# Interface mutations in a minibinder against MraZ

A strand glutamate, flanked in sequence by two tyrosines, marks the binding site on the transcriptional regulator MraZ from Chloroflexota. A 77-residue minibinder meets this site with its second and third helices. All structures and changes in binding described here are computational predictions, not experimental observations.

Target sequence: MGRNVVGCGPSGTFREDTPMFLGEYEYSLDQKGRVAIPAKFRGGFKAGLVLARGFEKCIRVFPLNEWTKTAEKLIALPITETGSRRLNRSLFSSAFSLELDGQGRVLLPQPLRDYAEIREAVVIAGLYSVLEIWSREHWDTEKDLMAGSMEQIPVGTI

Starting binder sequence: SSEELKKEIDEALEALKEIAKKFGPGEAEIKFRSLKDIKENYDPDSKEFKEQYNSIRNLVRKFLEKNGYTDVIPEDQ

The two are predicted to dock like this:
Amino acid sequence: MGRNVVGCGPSGTFREDTPMFLGEYEYSLDQKGRVAIPAKFRGGFKAGLVLARGFEKCIRVFPLNEWTKTAEKLIALPITETGSRRLNRSLFSSAFSLELDGQGRVLLPQPLRDYAEIREAVVIAGLYSVLEIWSREHWDTEKDLMAGSMEQIPVGTI
Amino acid sequence: SSEELKKEIDEALEALKEIAKKFGPGEAEIKFRSLKDIKENYDPDSKEFKEQYNSIRNLVRKFLEKNGYTDVIPEDQ
């Protein structure tokens, strides 16, 4: 079903805001391996989302527009370099294109759960333009490292 | 009922605050913020409220029980 009204709302102005993903939230997987996305973040995923390996043991969650930006950067890397080809394979071939269900849940595919070592409790962390999904245990370790890094940020950087 | 769930959540939020005061924010704080988000962003009469609460309810219940709060969230049937 297409949209009934395209272009303008009642006020005559367009708002095409990308949601800002901020904060951290803890939820559990259900029996099917799905996790609820916080309600305030769901608007960013109405058209679908991409799950991919994070650089740490976590899962990155991309709105489609952010995935496109990432994909464009990856395909611009020099294909003649082995490192570039391996990075592309690691990210593209292990990525999953999915949609939220009617209750705002997303399936975490088993290969990504295995990579991130996720069993039951997960933390969803907002990173402004993307989300990350971590095991609670790995997130606790990362929070300790973040606390040390914050103390070393020079005055005026933020 | 939605009133019973709201009371249950309010009691859980208070217990989580007490744990954070006594033992530091740590795990209690993230559970507090996650549960508070559900309370603030869902209509308590909606099925979405119940579904979202059910996604964290057992995590909070087990944590509260581990910390001595055994009667705040009843075990589900």
């Amino acid at each position: 079903m297409g949209r009934n009204v395209v272009g303008c709302g009642p006020s005559g102005t367009f708002r095409e805001d990308t949601p800002m993903f901020l904060g951290e939230y803890e939820y559990s997987l259900d029996q099917k391996g799905r996790v609820a996305i916080p309600a305030k973040f769901r608007g960013g995923f109405k058209a679908g989302l991409v799950l991919a390996r994070g650089f740490e043991k976590c899962i990155r969650v991309f709105p489609l527009n952010e995935w496109t930006k990432t994909a464009e950067k990856l395909i611009a890397l020099p294909i003649t370099e082995t490192g570039s080809r391996r990075l592309n394979r690691s990210l593209f071939s292990s990525a999953f294109s999915l949609e939220l269900d009617g209750q705002g849940r997303v399936l975490l595919p088993q290969p990504l759960r295995d990579y991130a070592e996720i069993r039951e409790a997960v933390v969803i962390a907002g990173l402004y333009s993307v989300l990350e999904i971590w095991s609670r245990e790995h997130w606790d370790t990362e929070k300790d490292l973040m606390a040390g890094s914050m103390e070393q940020i020079p005055v005026g950087t933020i | 009922s939605s009133e019973e769930l709201k009371k249950e959540i309010d009691e859980a939020l208070e217990a989580l605050k007490e744990i954070a005061k006594k033992f530091g924010p740590g795990e209690a704080e993230i559970k507090f913020r996650s549960l508070k988000d559900i309370k603030e962003n869902y209509d308590p009469d909606s099925k979405e409220f119940k579904e979202q609460y059910n996604s964290i309810r057992n995590l909070v219940r087990k944590f509260l029980e581990k910390n001595g709060y055994t009667d705040v969230i009843p075990e589900d049937q």

The glutamate is target E26, between Y25 and Y27. Each variant carries one binder mutation and is compared with the baseline, the best design up to that point.

1. Y42W is predicted to leave binding about the same, and the starting design remains the baseline. In a binder loop, Y42 rests against target A39 and hydrogen-bonds to target R42, whereas tryptophan finds no lasting partner. New contacts from binder E48, including a salt bridge to target R42, may offset the loss.

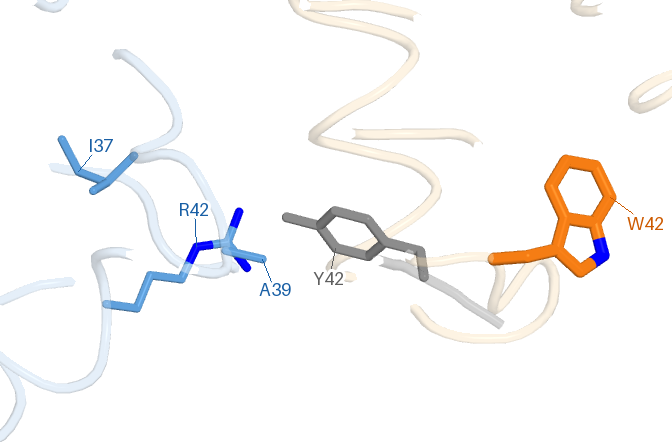
Y42W near target I37, A39 and R42, with the old side chain in gray, the new one in orange and target residues in blue. These views use one predicted model apiece and draw its polar contacts as dashes; the discussion ignores those that don't recur across predictions.

2. S34P is expected to reduce affinity. S34, in helix 2, hydrogen-bonds to the backbone of target E26. The variant cannot be placed reliably, but proline lacks the hydroxyl and probably also distorts the helix.

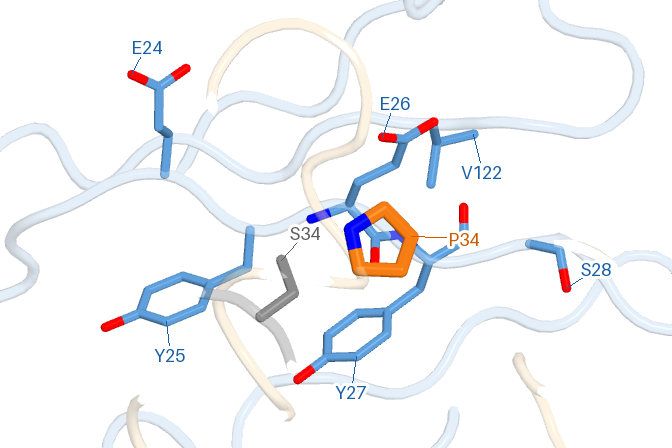
S34P overlaid on the baseline pose, with target E24 to S28 and V122.

3. With L59M, the design is predicted to bind worse. From helix 3, L59 lies against target E26, Y27, S28 and A121. How the variant sits is uncertain; flexible, unbranched methionine may fit this patch less snugly.

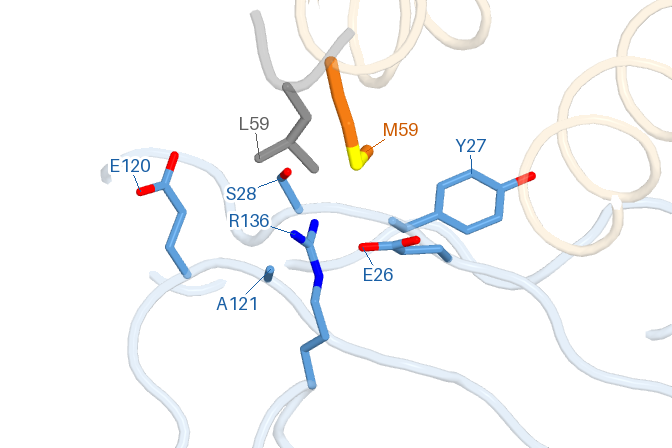
L59M among target E26, Y27, S28 and A121.

4. L59F is also predicted to bind worse. No dependable arrangement emerges to compare with the leucine contacts. The aromatic ring may be too bulky here, suggesting that hydrophobicity alone is insufficient.

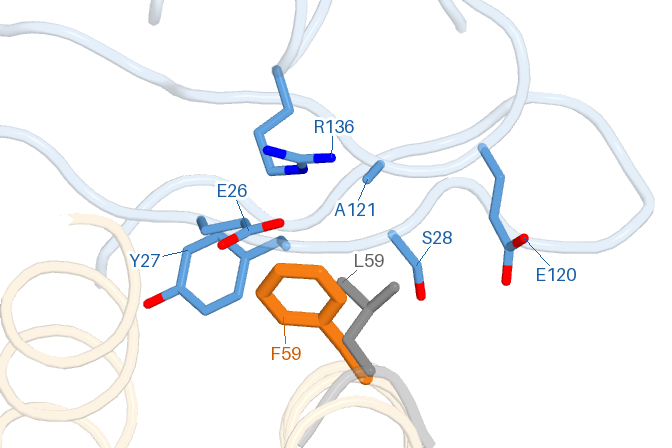
L59F overlaid on the baseline pose, near target E26, Y27, S28 and A121.

5. D37Q lowers the expected affinity. In helix 2, D37 touches target Y25 and forms a salt bridge with target K40. Losing that charge pair is a plausible cause, although the glutamine's own contacts are unresolved.

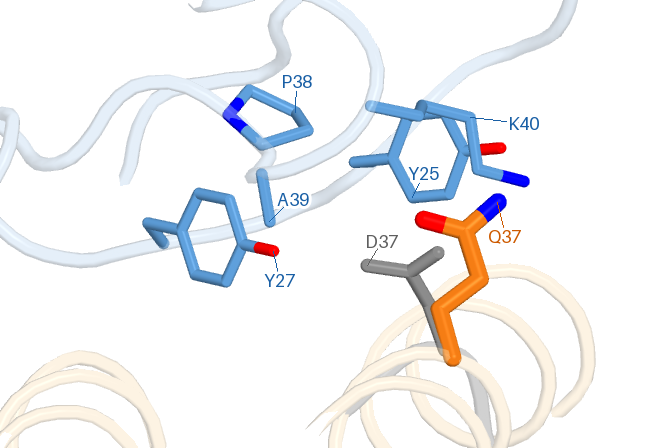
D37Q superimposed on the baseline pose, near target Y25, A39 and K40.

6. I30S is predicted to bind far better and becomes the baseline. In helix 2, isoleucine covers target E24, Y25, E26 and V123. Serine gives up V123 but adds hydrogen bonds to target E26 and R136, as well as a backbone-to-backbone bond with E26. The smaller, polar residue probably lets the helix approach the strand closely enough for these bonds. Binder E29 and R33 also gain contact with target E24 and G23, respectively. Together, the gains appear to outweigh lost salt bridges to target E24, K40 and R136.

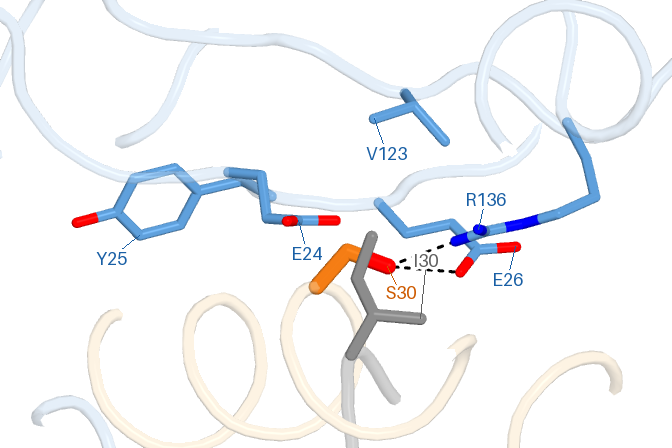
I30S with target E24, Y25, E26, V123 and R136.

7. P25F is expected to reduce affinity sharply. This binder loop proline has no persistent target contact, and the variant's placement is unclear, so contacts do not explain the result. Proline may help shape the turn into helix 2.

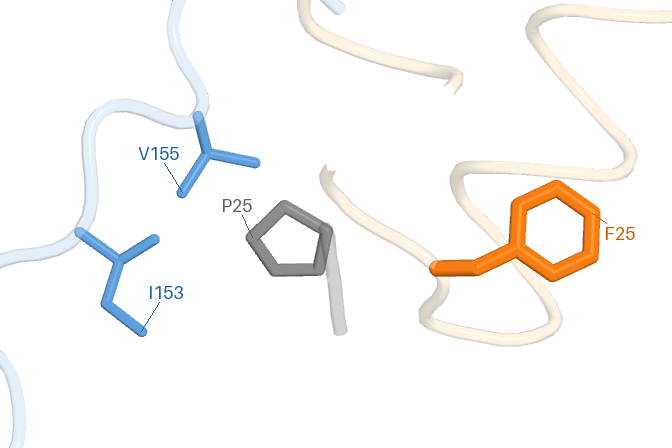
P25F overlaid on the baseline pose, with target I153 and V155.

8. S55D is expected to enhance affinity and joins I30S in the baseline. This helix 3 position keeps its backbone hydrogen bonds to target S28, while aspartate adds contact with target Y27 and a salt bridge to target R105. Binder I38, Q52 and I56 also settle against Y27, although Q52 loses a hydrogen bond to the backbone of target Q103. The charge pair and fuller packing probably both contribute.

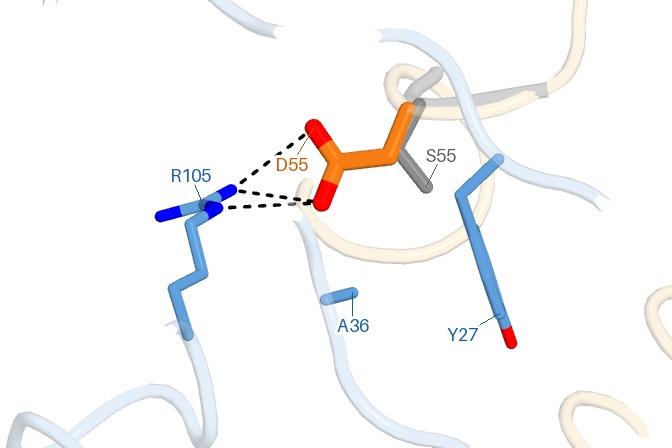
S55D beside target Y27, A36 and R105.

9. The L59I variant is predicted to bind worse. Isoleucine retains target E26 and Y27 but no longer reaches S28 or A121, and binder Q52 shifts from target Y27 to Q103. Branching nearer the backbone seems to cover less of the patch, consistent with a preference for leucine's shape.

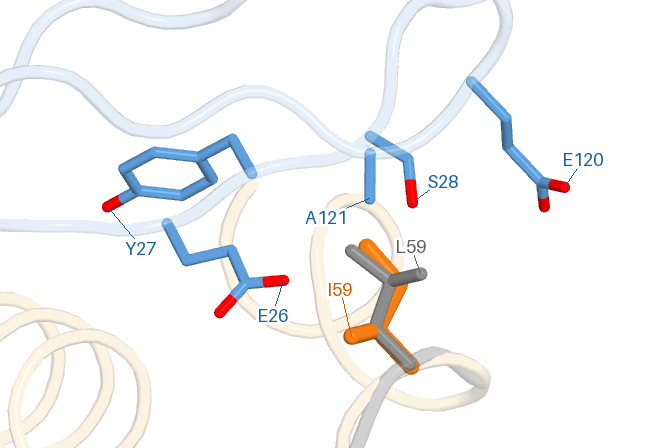
L59I with target E26, Y27, S28 and A121.

10. I38F brings a large drop in predicted affinity. From helix 2, I38 leans on target Y27. The variant has no well-defined binding mode, perhaps because the larger ring crowds the tyrosine or the binder's own helices.

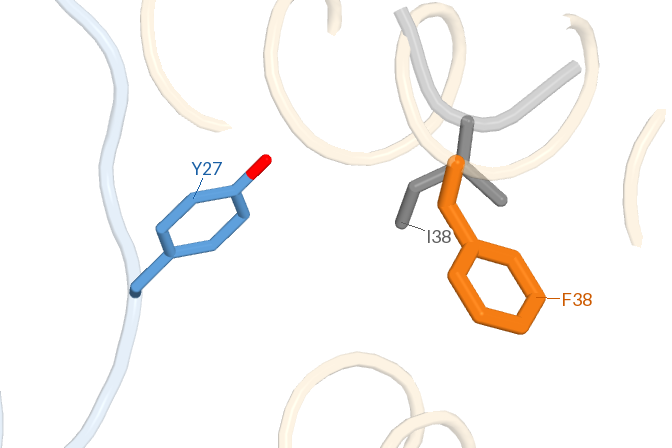
I38F next to target Y27.

11. E27K is predicted to bind far worse. In helix 2, E27 lies against target R136, close to the like charges of target E26 and D140. Lysine keeps the R136 contact and forms a salt bridge with D140, an apparent gain. However, binder I38 and Q52 lose contact with target Y27, and binder D55 loses a hydrogen bond to target S28. A positive charge beside R136 may unsettle the wider interface.

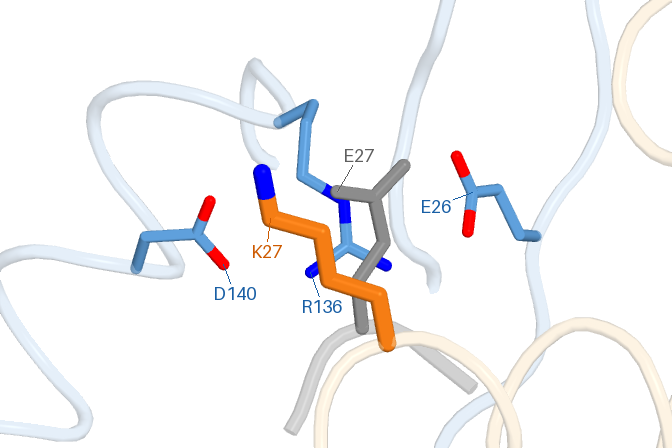
E27K among target E26, R136 and D140.

12. Q52E is expected to reduce affinity. At this helix 3 position, glutamate turns a hydrogen bond with target R42 into a salt bridge and adds a hydrogen bond to target Y27. Meanwhile, binder D37 loses its contacts with target P38, A39 and the K40 backbone. Accommodating the long acidic side chain may therefore come at the expense of helix 2.

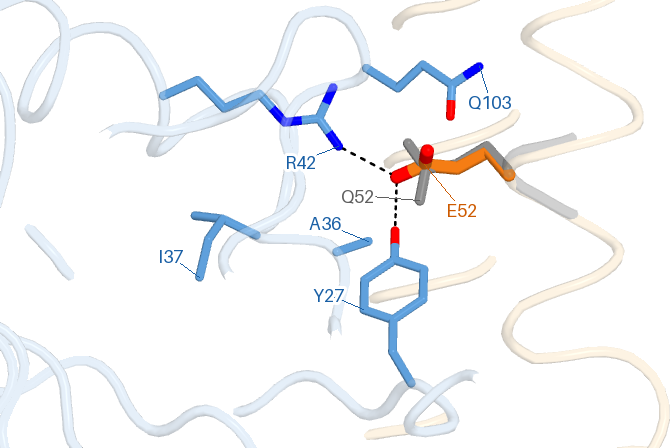
Q52E near target Y27, R42 and Q103.

13. Q52D is predicted to bind better and is carried forward with I30S and S55D. Aspartate gives up glutamine's contact with target Y27 and forms a salt bridge with target R42, while binder E51 gains contact with target Q103 and a backbone hydrogen bond to target R105. Since glutamate offers the same charge, length probably matters: the shorter acid pairs with R42 without the losses at binder D37.

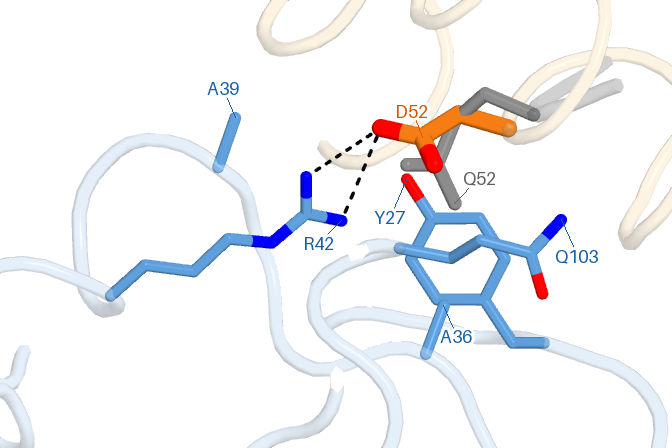
Q52D near target Y27, A39, R42 and Q103.

14. The reversion D55S is predicted to bind worse. Serine preserves the contact with target Y27 and the backbone bonds to target S28, but the salt bridge to target R105 disappears, which supports a role for the charge. Binder E51 also loses a hydrogen bond to target Q103, and binder L59 parts from target Y27.

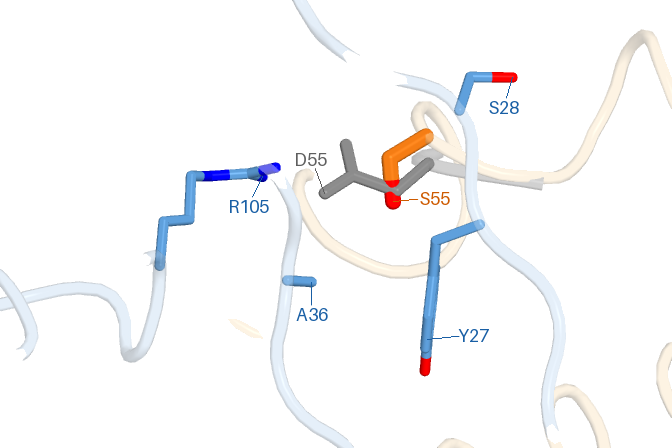
D55S with target Y27, S28, A36 and R105.

15. D55V is expected to reduce affinity greatly. Valine cannot replace aspartate's salt bridge to target R105, and the resulting complex is too uncertain to interpret. Its branched, nonpolar side chain may also disturb the backbone bonds to target S28, which serine preserves.

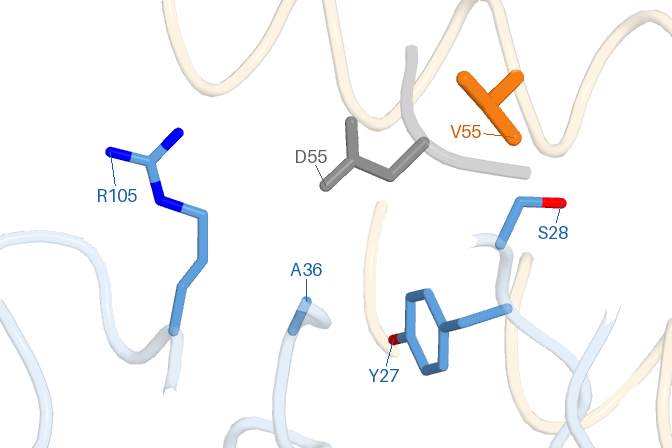
D55V with target Y27, S28, A36 and R105.

16. With E29K, predicted binding is far worse. E29, in helix 2, touches target E24, so lysine might seem complementary, yet the variant adopts no reliable orientation on the target. The contacts leave this result unexplained.

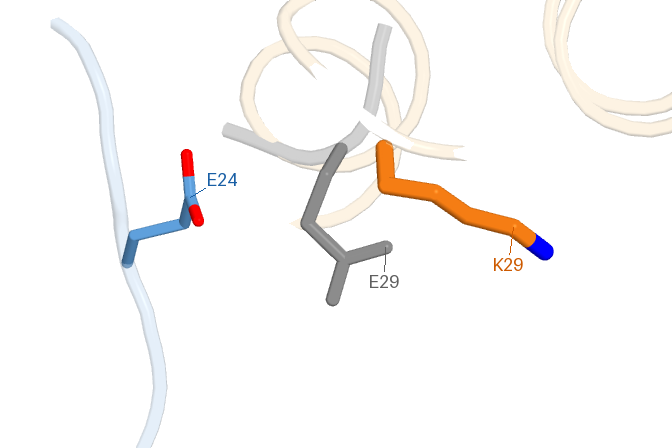
E29K superimposed on the baseline pose, beside target E24.

The best design overall is variant 13, which combines I30S, Q52D and S55D. It is predicted to bind far better than the starting design, and its interface is modelled with confidence.

Final binder sequence: SSEELKKEIDEALEALKEIAKKFGPGEAESKFRSLKDIKENYDPDSKEFKEDYNDIRNLVRKFLEKNGYTDVIPEDQ

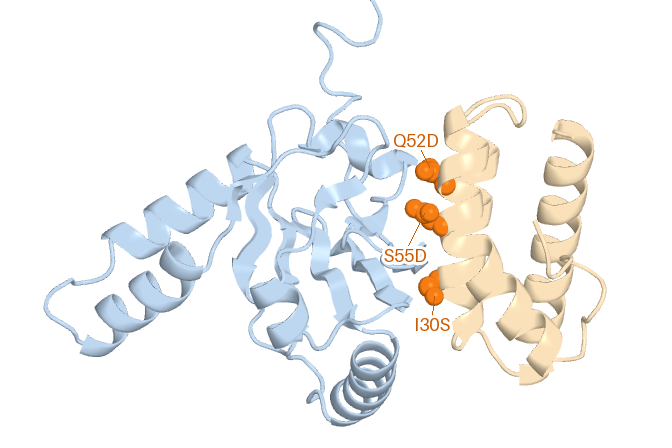
The final complex, with the target in pale blue, the binder in pale orange and side chains that differ from the start as orange spheres.

The predictions favor a binder that hydrogen-bonds to the backbone of the target strand: binder S30 and S34 engage target E26, and binder D55 engages target S28. At position 30, small, polar serine is much preferred to isoleucine. Short acidic side chains suit positions 52 and 55, opposite target R42 and R105, and aspartate is preferred to glutamine at position 37, near target K40. Aliphatic binder residues I38, I56 and L59 surround target Y27, with leucine the best fit tried at 59.

The predictions disfavor proline at binder position 34, phenylalanine at 25 or 38, glutamate at 52, loss of the acid at 55, and lysine at 27 or 29, despite nearby target acids. An added charge pair appears to help only when the surrounding packing and backbone hydrogen bonds are largely preserved.